# Fitting a nanobody to a DUF3501 protein

The starting design is a nanobody that rests all three binding loops, CDR1 to CDR3, and part of its framework against a DUF3501 domain-containing protein from Pseudomonadota.

Target sequence: MPKDRRSITRDDIMDLADYELIRKDKRQESILAKKYSRLAIGPHAMITFESWDSMWLQIQEMLRIEKGGDEQLADELAAYNPMVPNGSELTATLMFEIENPERRDAFLRTIGGVESHIFLTIGNVRIAARPEQDVERTSASGKASAVHFLHFAMDDAALAAWHDAGNVAMVQITHPAYGHAALIGPETRNYLTRACL

Starting nanobody: QVQLVESGGGLVQAGGSLRLSCAASGRTDSIYSMAWFRRAPGKEREFVAAIRWISGSTYYTDSVKGRFTISRDHAKNTVSLQMNSLRPEDTAVYYCAAITWLGYSDEEFVSWGQGTRVTVSA

Modelled complex:
Amino acid sequence: MPKDRRSITRDDIMDLADYELIRKDKRQESILAKKYSRLAIGPHAMITFESWDSMWLQIQEMLRIEKGGDEQLADELAAYNPMVPNGSELTATLMFEIENPERRDAFLRTIGGVESHIFLTIGNVRIAARPEQDVERTSASGKASAVHFLHFAMDDAALAAWHDAGNVAMVQITHPAYGHAALIGPETRNYLTRACL
Amino acid sequence: QVQLVESGGGLVQAGGSLRLSCAASGRTDSIYSMAWFRRAPGKEREFVAAIRWISGSTYYTDSVKGRFTISRDHAKNTVSLQMNSLRPEDTAVYYCAAITWLGYSDEEFVSWGQGTRVTVSA
């Protein structure tokens, strides 16, 4: 990934009028990219790997919705840049998706501490997810958050393992109450290499 | 899907105050930002105030800065709008909105409440 695509700057942000001209195409590109950037991990968890493009689109859409100008732009850049991959990591949003609120609450109470049970595995290399700082990941009552913002930091050994197509790559959740894995197939792996690393 | 129910609207004299409340239910786990919009008679809906659900950062349209305060209560999944020094031009139907993280859906990611009427008499 080019070094100029490791953060989003004010110069990368389009004026609202110019954004409107390309918005339909950019949203369609995002939909197509999700074919490769999303993985289901068991029946209730969805992980979406984030990229410069996905964070850029989020910023443009928030500015379009709220029209808060330069003050909003500065805050959006500060909020989303941590989730732009830096060239030696994968970043992701993990959601536990249960439509019924009562069932979702009950489930989240069974998986407290899940944030410390999420791994990216590449052959023999195992990378623990590092959560972004947020308000709460597991509450004092033991209830897990439904949304997690994650970093999978990749040292030189992990990057070498990732580029060796012979290694099987997967995302695992190993919580006693939610144990599941998802393979990262070659199309997703090729996409993530281009978009994130 | 997020369901939103507003309350607290009513009739108030100019210079008075009102507090609006909005309760969120359903897929509240997907909320990135909560906001208030308003629609005055014969006009299009316009942004009033927003709060980022996690960070607590707030944003206001210029005409309400210093008079309105948005706040959130994570435990109750509610957002409130304290409206002080009200003026006749603040008369509108006020709508609560929930803005979800973009990565979840190919559909609209803004959910709207039914609205609550605020009338400010001269």
């Amino acid at each position: 990934m080019p070094k100029d695509r490791r953060s989003i700057t004010r110069d990368d942000i389009m004026d609202l009028a110019d954004y409107e001209l390309i918005r339909k195409d950019k949203r369609q590109e995002s939909i197509l990219a999700k074919k490769y950037s999303r993985l289901a991990i068991g029946p209730h968890a969805m992980i979406t790997f984030e990229s410069w493009d996905s964070m850029w689109l989020q910023i443009q859409e928030m500015l379009r919705i709220e029209k808060g100008g330069d003050e909003q732009l500065a805050d959006e850049l500060a909020a989303y840049n941590p989730m732009v991959p830096n060239g030696s990591e994968l970043t992701a949003t993990l959601m536990f998706e249960i439509e019924n609120p009562e069932r979702r609450d009950a489930f989240l109470r069974t998986i407290g501490g899940v944030e410390s049970h999420i791994f990216l595995t590449i052959g023999n290399v195992r990378i623990a997810a590092r959560p972004e700082q947020d308000v709460e990941r597991t509450s004092a009552s033991g209830k897990a958050s439904a949304v997690h913002f994650l970093h999978f930091a990749m040292d030189d050994a992990a990057l070498a393992a990732w580029h060796d197509a012979g290694n099987v790559a997967m995302v695992q959740i190993t919580h006693p109450a939610y144990g599941h894995a998802a393979l990262i197939g070659p199309e997703t792996r090729n996409y993530l290499t281009r978009a994130c690393l | 899907q997020v369901q939103l129910v507003e309350s607290g609207g009513g009739l108030v004299q100019a210079g008075g105050s009102l507090r609006l409340s909005c309760a969120a239910s359903g897929r509240t786990d997907s909320i990135y930002s909560m906001a208030w919009f308003r629609r005055a008679p014969g006009k299009e809906r316009e942004f009033v105030a927003a709060i980022r659900w996690i960070s607590g950062s707030t944003y206001y349209t210029d005409s309400v800065k210093g008079r309105f305060t948005i706040s959130r209560d994570h435990a109750k999944n509610t957002v409130s709008l304290q409206m002080n020094s009200l003026r006749p031009e603040d008369t509108a139907v006020y709508y609560c909105a929930a803005i979800t993280w973009l990565g979840y859906s190919d559909e609209e990611f803004v959910s709207w409440g039914q609205g609550t009427r605020v009338t400010v008499s001269a």

Every structure and binding outcome here is a computer prediction, not a measurement. Residues are numbered sequentially along each chain, without an antibody numbering scheme, and changes are always to the binder.

## The loops against the target's helices

Problem: Trial 1 changes isoleucine 99 and tryptophan 101, both in CDR3, to leucine. Ile99 rests on target Met62, Ile65 and Glu66, and Trp101 on target Tyr80 and Phe149. Does this variant hold the target more tightly?

Solution: Seemingly not; its predicted grip loosens. Leu99 keeps the same partners, while Leu101 trades target Tyr80 for Met95. Leucine may cover this greasy patch less well than a broad ring.

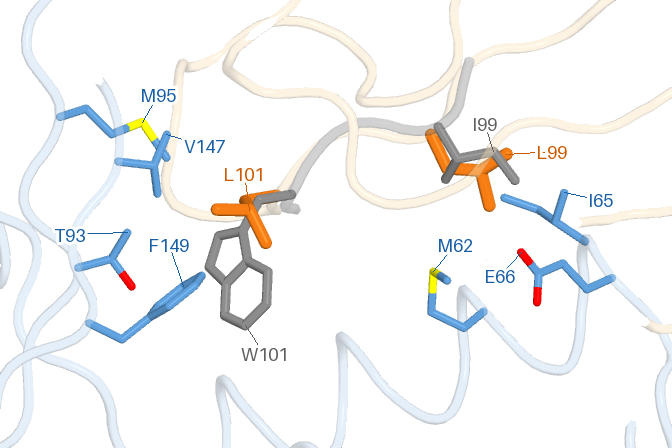
Leucines 99 and 101 near target Met62, Ile65 and Phe149, with old side chains gray, new ones orange and target residues blue. Throughout, dashed lines are the polar contacts of just the one model drawn; some don't hold up in repeat predictions, and the text doesn't count them.

Problem: Trial 2 changes glycine 26 to tyrosine in CDR1 and arginine 52 to methionine in CDR2. Gly26's backbone hydrogen-bonds to target Arg104, and Arg52 forms salt bridges with target Glu66 and Glu76. If built, would this variant beat the running best?

Solution: Probably not; it is predicted to fall far short. No reliable pose emerges, possibly because uncharged methionine cannot balance those acids.

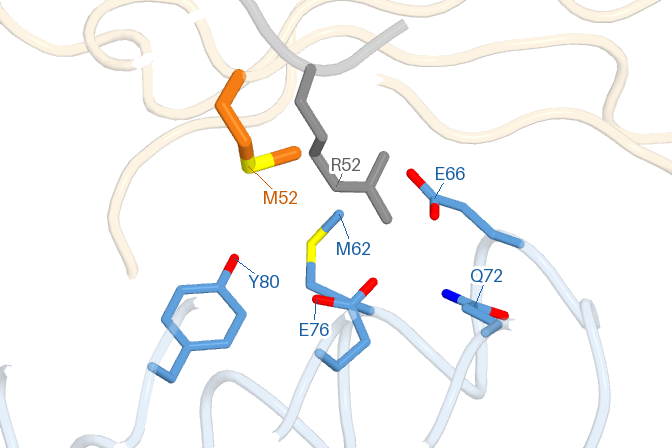
Arginine 52 to methionine, beside target Glu66 and Glu76.

Problem: Trial 3 changes serine 55 to glycine in CDR2, and threonine 100 to serine and phenylalanine 109 to leucine in CDR3. Only Phe109 has steady partners: target Arg27, Glu61 and Ile65. Hypothetically, would binding get worse or better?

Solution: Better, by prediction, and this becomes the running best. Leu109 leaves target Arg27, while the backbones of binder Gly103 and Glu107 gain hydrogen bonds to target Arg38 and Arg27, respectively. A smaller side chain may let CDR3 settle, though no single change can take the credit.

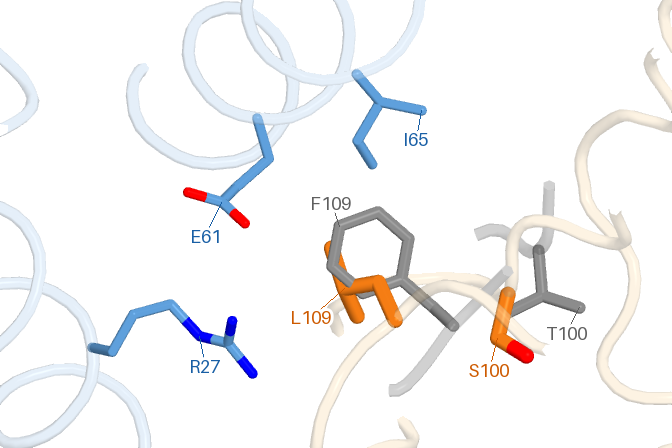
Phenylalanine 109 to leucine and threonine 100 to serine, with target Arg27, Glu61 and Ile65.

Problem: Trial 4 changes leucine 102 to glycine and glutamate 107 to phenylalanine. Leu102 lies against target Leu57 and Gln58, its backbone bonding to Lys34 and Gln58; Glu107's backbone bonds to target Arg27. Is this an improvement or a regression in binding?

Solution: A predicted regression. Gly102 only grazes target Lys34, Phe107 meets target Gln58, and binder Asp106 loses its salt bridge to Lys34. Flexible glycine may leave the loop poorly braced.

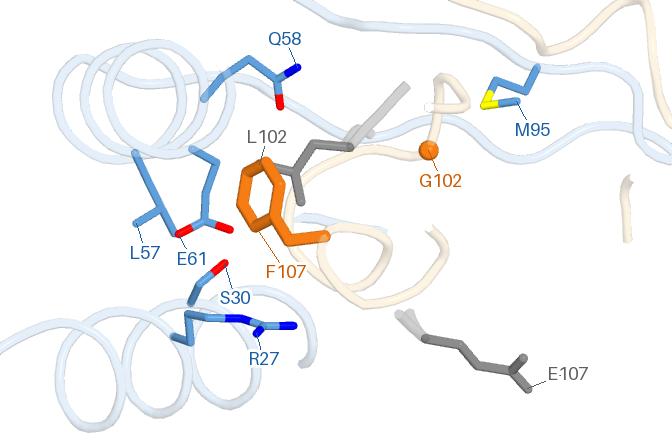
Leucine 102 to glycine and glutamate 107 to phenylalanine near target Leu57 and Gln58, with the old binder overlaid on the new pose.

Problem: Trial 5 changes glycine 26 to glutamine, arginine 52 to leucine and leucine 109 to tyrosine. Gly26 skims target Glu99 and Arg104, Arg52 pairs with target Glu66 and Glu76, and Leu109 touches target Glu61 and Ile65. Is binding predicted to strengthen or weaken?

Solution: To weaken sharply, with no dependable pose. The lost positive charge is again a suspect, although bulk at 109 could contribute.

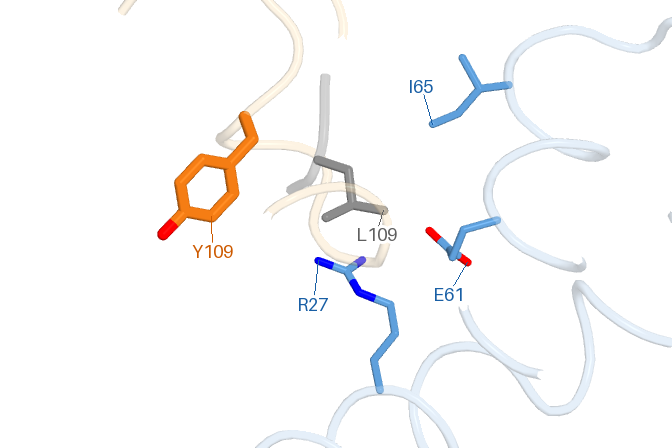
Leucine 109 to tyrosine, beside target Arg27, Glu61 and Ile65.

## Around the salt bridges

Problem: Trial 6 changes threonine 28 to alanine, arginine 52 to tyrosine and glycine 103 to asparagine. Thr28, in CDR1, hydrogen-bonds to target Arg104, Arg52 bridges the target's glutamates, and Gly103's backbone bonds to target Arg38. Does this variant hold on more tightly?

Solution: Seemingly not; its modelled grip loosens greatly. The pose is too uncertain to read, but tyrosine's hydroxyl is probably a poor substitute for a charge.

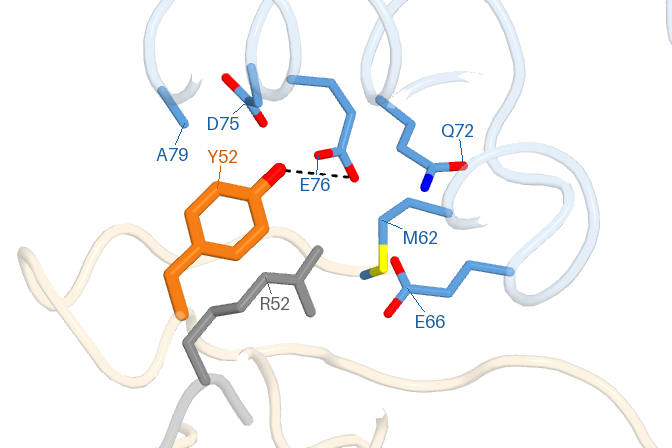
Arginine 52 to tyrosine, near target Glu66, Asp75 and Glu76.

Problem: Trial 7 changes tyrosine 59 to glycine in CDR2 and aspartate 106 to serine in CDR3. Tyr59 leans on and hydrogen-bonds to target Asp75; Asp106 touches target Ile31 and pairs with Lys34. Once built, would this variant outbind the running best?

Solution: Probably not; it is expected to fall short. Gly59 has no steady partner, and Ser106 keeps only target Ile31. Those losses apparently outweigh a contact gained between binder Trp101 and target Tyr80.

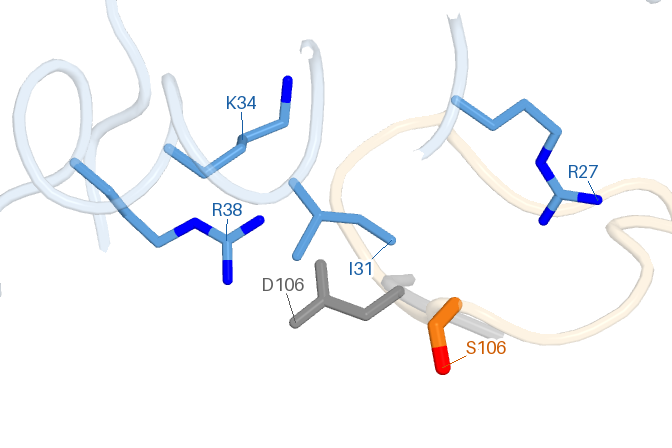
Aspartate 106 to serine, near target Ile31, Lys34 and Arg38.

Problem: Trial 8 changes glycine 26 to tyrosine, threonine 28 to alanine and arginine 52 to glutamine. Gly26 brushes target Glu99 and Arg104, Thr28 bonds to that arginine, and Arg52 bridges target Glu66 and Glu76. Would that make binding worse or better?

Solution: Much worse, as computed. Tyr26 reaches target Pro101, Ala28 loses steady contact, and Gln52 hydrogen-bonds only to target Glu76. This suggests that polarity without charge is not enough at 52.

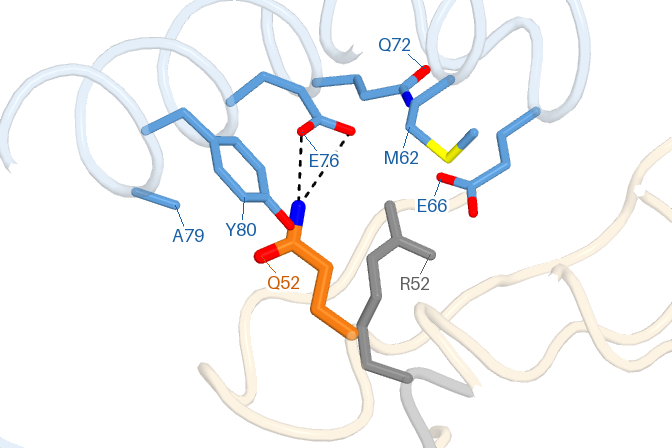
Arginine 52 to glutamine, beside target Glu66 and Glu76.

## The target's strands and neighboring loop

Problem: Trial 9 changes arginine 52 to glycine and tyrosine 104 to isoleucine. Arg52 holds the target's glutamate pair, while Tyr104, in CDR3, lies on target Met95 and Glu97. For binding, is this an improvement or a regression?

Solution: A large predicted regression, without a trustworthy pose. Losing the salt bridges could explain it, so the cost of removing the ring is unclear.

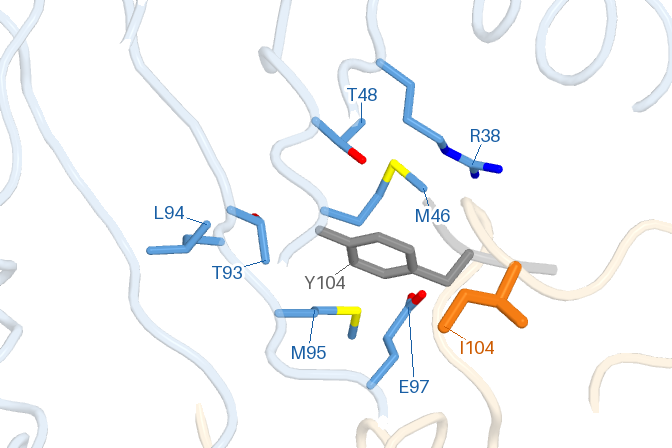
Tyrosine 104 to isoleucine, near target Thr93, Met95 and Glu97.

Problem: Trial 10 changes aspartate 29 to phenylalanine in CDR1 and glutamate 108 to aspartate in CDR3. Asp29 sits against target Arg104; Glu108 hardly reaches target Arg23 and Arg27. Is the variant predicted to strengthen or weaken binding?

Solution: Predicted to strengthen it, so both changes enter the running best. Phe29 spreads across target Met95, Glu97, Ile98 and Glu99, and binder Tyr104 gains a hydrogen bond to target Thr48's backbone. Asp108 stays peripheral, making the ring's broad packing a plausible explanation, though neither change is tested alone.

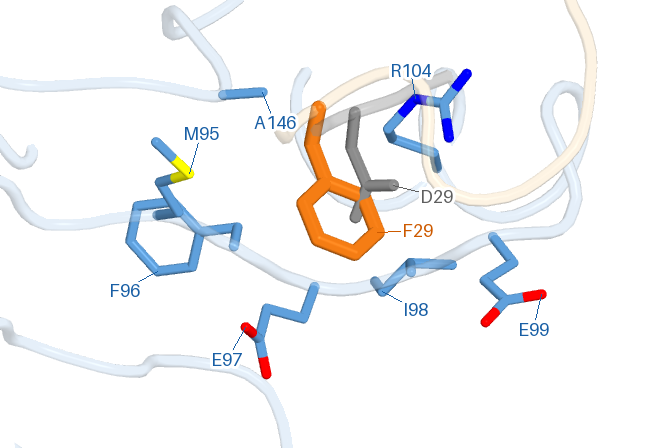
Aspartate 29 to phenylalanine, near target Met95, Ile98 and Arg104.

Problem: Trial 11 changes alanine 50 to lysine, tyrosine 59 to asparagine and tyrosine 104 to leucine. In CDR2, Ala50 grazes target Glu66 and Tyr59 touches target Gln72 and Asp75. Tyr104 hydrogen-bonds to target Met46, Thr48 and Thr93 and covers Met95 and Glu97. Does this variant grip more tightly?

Solution: Seemingly not; its computed hold slackens. Lys50 pairs with target Glu66 and Glu76, but binder Arg52 loses its bridge to Glu66, suggesting competition. Asn59 scarcely meets target Asp75. Leu104 touches target Thr93 and Met95 but, lacking a hydroxyl, loses the hydrogen bonds.

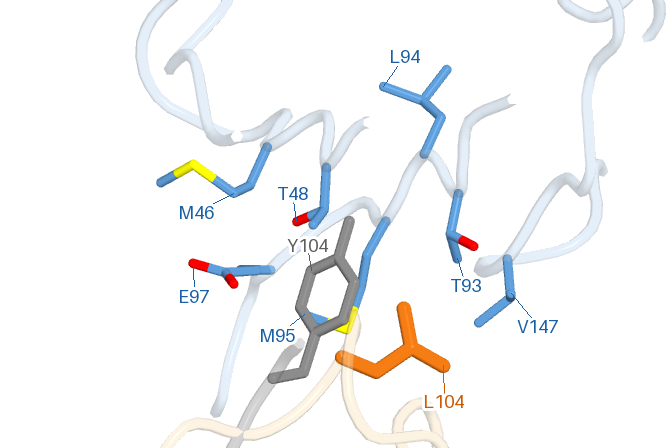
Tyrosine 104 to leucine, beside target Met46, Thr48 and Thr93.

## The middle of CDR3

Problem: Trial 12 changes serine 100 to glutamine and leucine 102 to glutamate. Both backbones bond to target Gln58; Leu102 also bonds to target Lys34 and rests on Ser54 and Leu57. Assuming it were built, would this variant beat the running best?

Solution: Probably not; they are predicted to be about even, and the running best stays. Gln100 loses steady contact. Glu102 keeps the backbone bonds and target Leu57, adding a salt bridge to target Arg27 and a hydrogen bond to Ser30. Gains and losses may cancel.

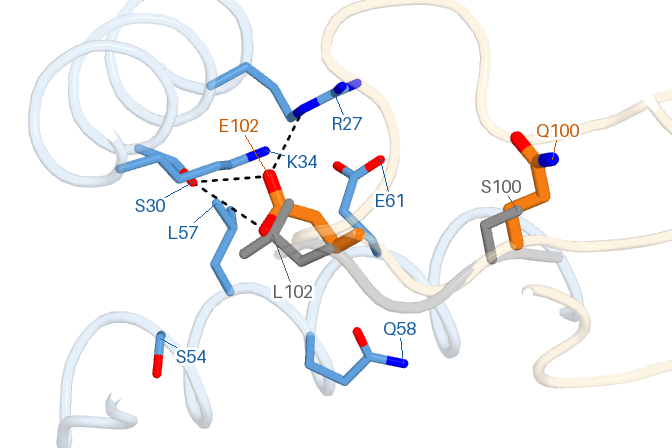
Serine 100 to glutamine and leucine 102 to glutamate, with target Arg27, Ser30 and Gln58.

Problem: Trial 13 changes serine 33 to aspartate in CDR1 and glycine 103 to tyrosine. Ser33 hydrogen-bonds to target Glu66, and Gly103's backbone to target Arg38. Hypothetically, would the nanobody bind worse or better?

Solution: Worse, in the prediction. The pose shifts, with Tyr103 against target Leu57, Gln58 and Glu61, and Asp33 close to target Glu66 and Glu76. Repulsion between acids and crowding by the new ring are both plausible causes.

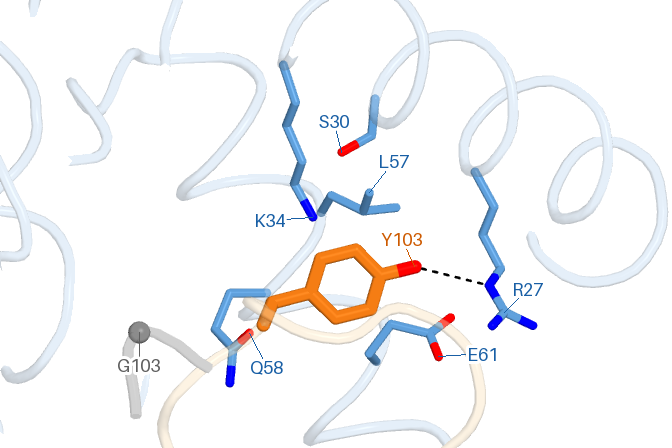
Glycine 103 to tyrosine near target Leu57, Gln58 and Glu61, with the old binder overlaid on the new pose.

## CDR1 and the flanks of CDR3

Problem: Trial 14 changes phenylalanine 29 to tyrosine and tryptophan 101 to leucine. Phe29 covers target Met95 and Glu97 through Glu99; Trp101 touches target Tyr80, Met95 and Phe149. Does binding improve or regress?

Solution: It is predicted to regress. Tyr29 trades target Met95 and Glu99 for Arg104, and Leu101 keeps only target Met95. As in trial 1, leucine may be too small for this aromatic patch.

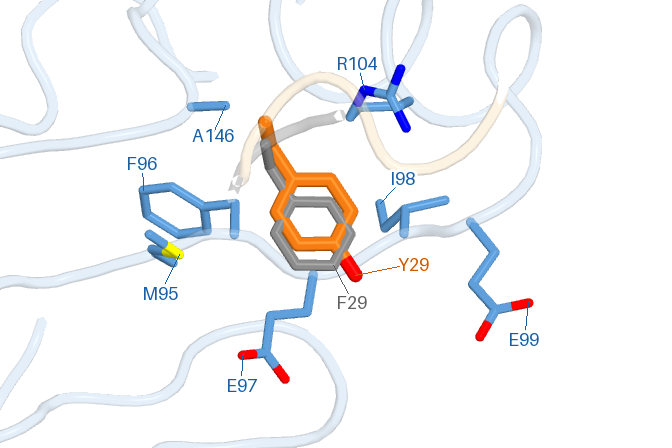
Phenylalanine 29 to tyrosine, near target Glu97, Ile98 and Arg104.

Problem: Trial 15 changes phenylalanine 29 to tyrosine, tryptophan 101 to leucine and leucine 102 to proline. The two rings share target Met95, while Leu102 bonds through its backbone to target Lys34 and Gln58. Should predicted binding strengthen or weaken?

Solution: It is predicted to weaken greatly. Tyr29 retains phenylalanine's partners and Leu101 again keeps only target Met95, while Pro102 touches target Gln58 without the backbone bonds. Proline alone separates this from trial 14, so its rigid ring and missing amide hydrogen likely explain the extra cost.

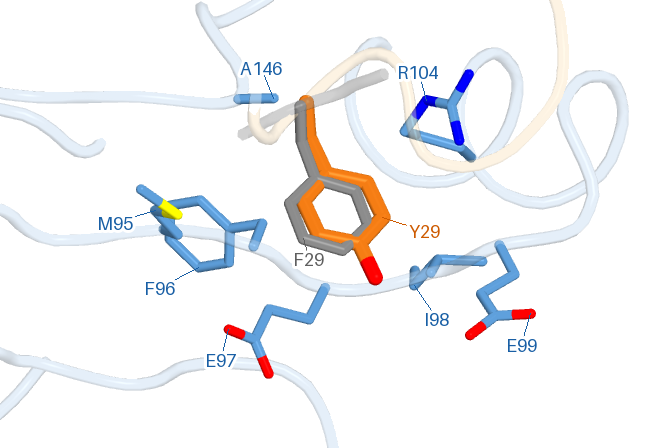
Phenylalanine 29 to tyrosine, with target Met95, Glu99 and Arg104.

Problem: Trial 16 changes serine 30 to asparagine, aspartate 106 to glutamate and leucine 109 to tyrosine. Ser30 skims target Met95, Asp106 pairs with target Lys34 and Arg38, and Leu109 touches target Glu61. Does this variant hold the target more firmly?

Solution: Seemingly not; its predicted grip is far looser. Asn30 stays marginal, Glu106 loses the salt bridges, and Tyr109 adds target Arg27, Ile65 and a hydrogen bond to Glu61. The longer acid or larger ring may push CDR3's charge out of alignment.

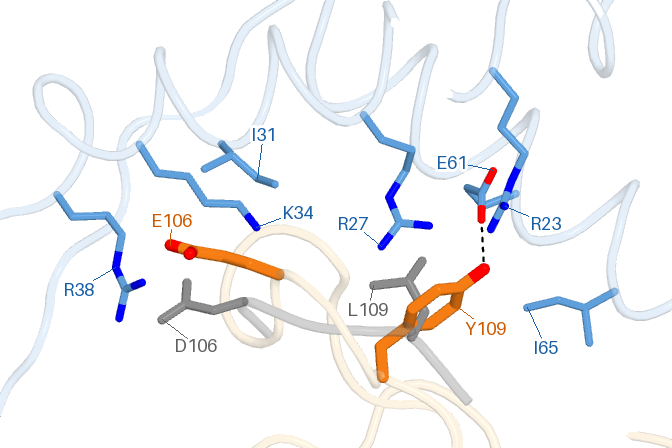
Aspartate 106 to glutamate and leucine 109 to tyrosine, with target Lys34, Arg38 and Glu61.

Problem: Trial 17 changes phenylalanine 29 to proline and aspartate 108 to arginine. Phe29 lies across target Met95 and Glu97 through Glu99; Asp108 just brushes target Arg27. Is this an improvement or a regression over the running best?

Solution: A regression in modelled binding. Pro29 touches target Met95, Arg104 and Ala146, while Arg108 remains peripheral. Lost aromatic packing may be responsible, though a positive charge near target Arg27 could also matter.

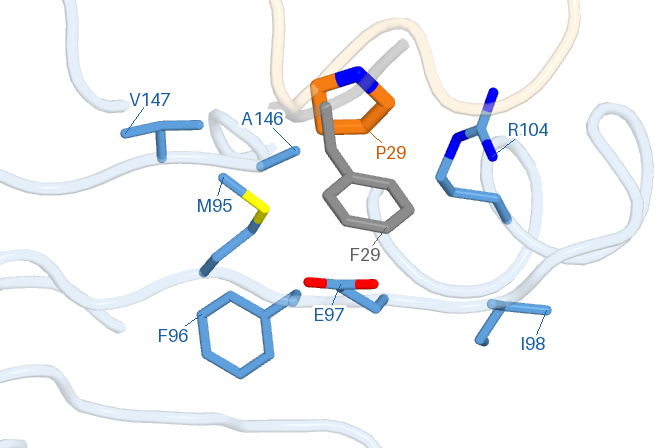
Phenylalanine 29 to proline, near target Met95, Arg104 and Ala146.

## The whole interface

The overall best comes from trial 10 and is predicted to bind far better than the start. It carries aspartate 29 to phenylalanine, serine 55 to glycine, threonine 100 to serine, glutamate 108 to aspartate and phenylalanine 109 to leucine.

Final nanobody: QVQLVESGGGLVQAGGSLRLSCAASGRTFSIYSMAWFRRAPGKEREFVAAIRWIGGSTYYTDSVKGRFTISRDHAKNTVSLQMNSLRPEDTAVYYCAAISWLGYSDEDLVSWGQGTRVTVSA

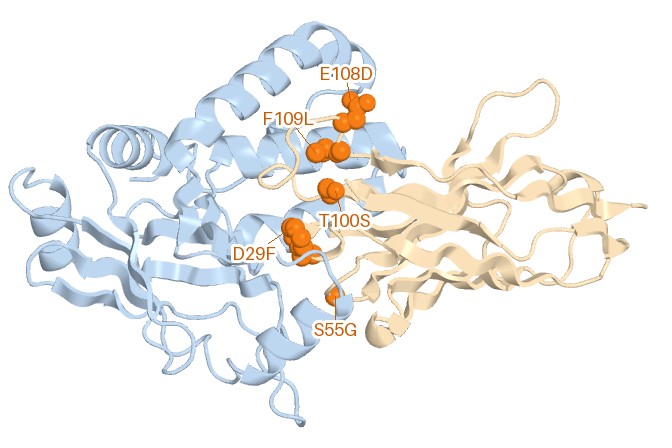
The final complex, with the target pale blue, the binder pale orange and side chains that differ from the start as orange spheres.

Because the changes come in groups, lessons about single positions are inferences. Most consistently, the predictions favor binder Arg52 facing target Glu66 and Glu76: every variant replacing it fares far worse. They also favor a short acid at binder position 106, opposite target Lys34 and Arg38.

For packing, they favor the binder's aromatic rings: Phe29 on target Met95 and the adjoining loop, Trp101 against target Tyr80 and Phe149, Tyr104 bonding to the target's strands, and Tyr59 by target Asp75. CDR3 appears to prefer glycine at 103, leucine over a ring at 109, and a residue at 102 that preserves the backbone hydrogen bonds, as leucine and glutamate do.

The predictions discourage glycine or proline at binder position 102, an acid at 33 beside the target's glutamates, and a lysine at 50 that may compete with Arg52.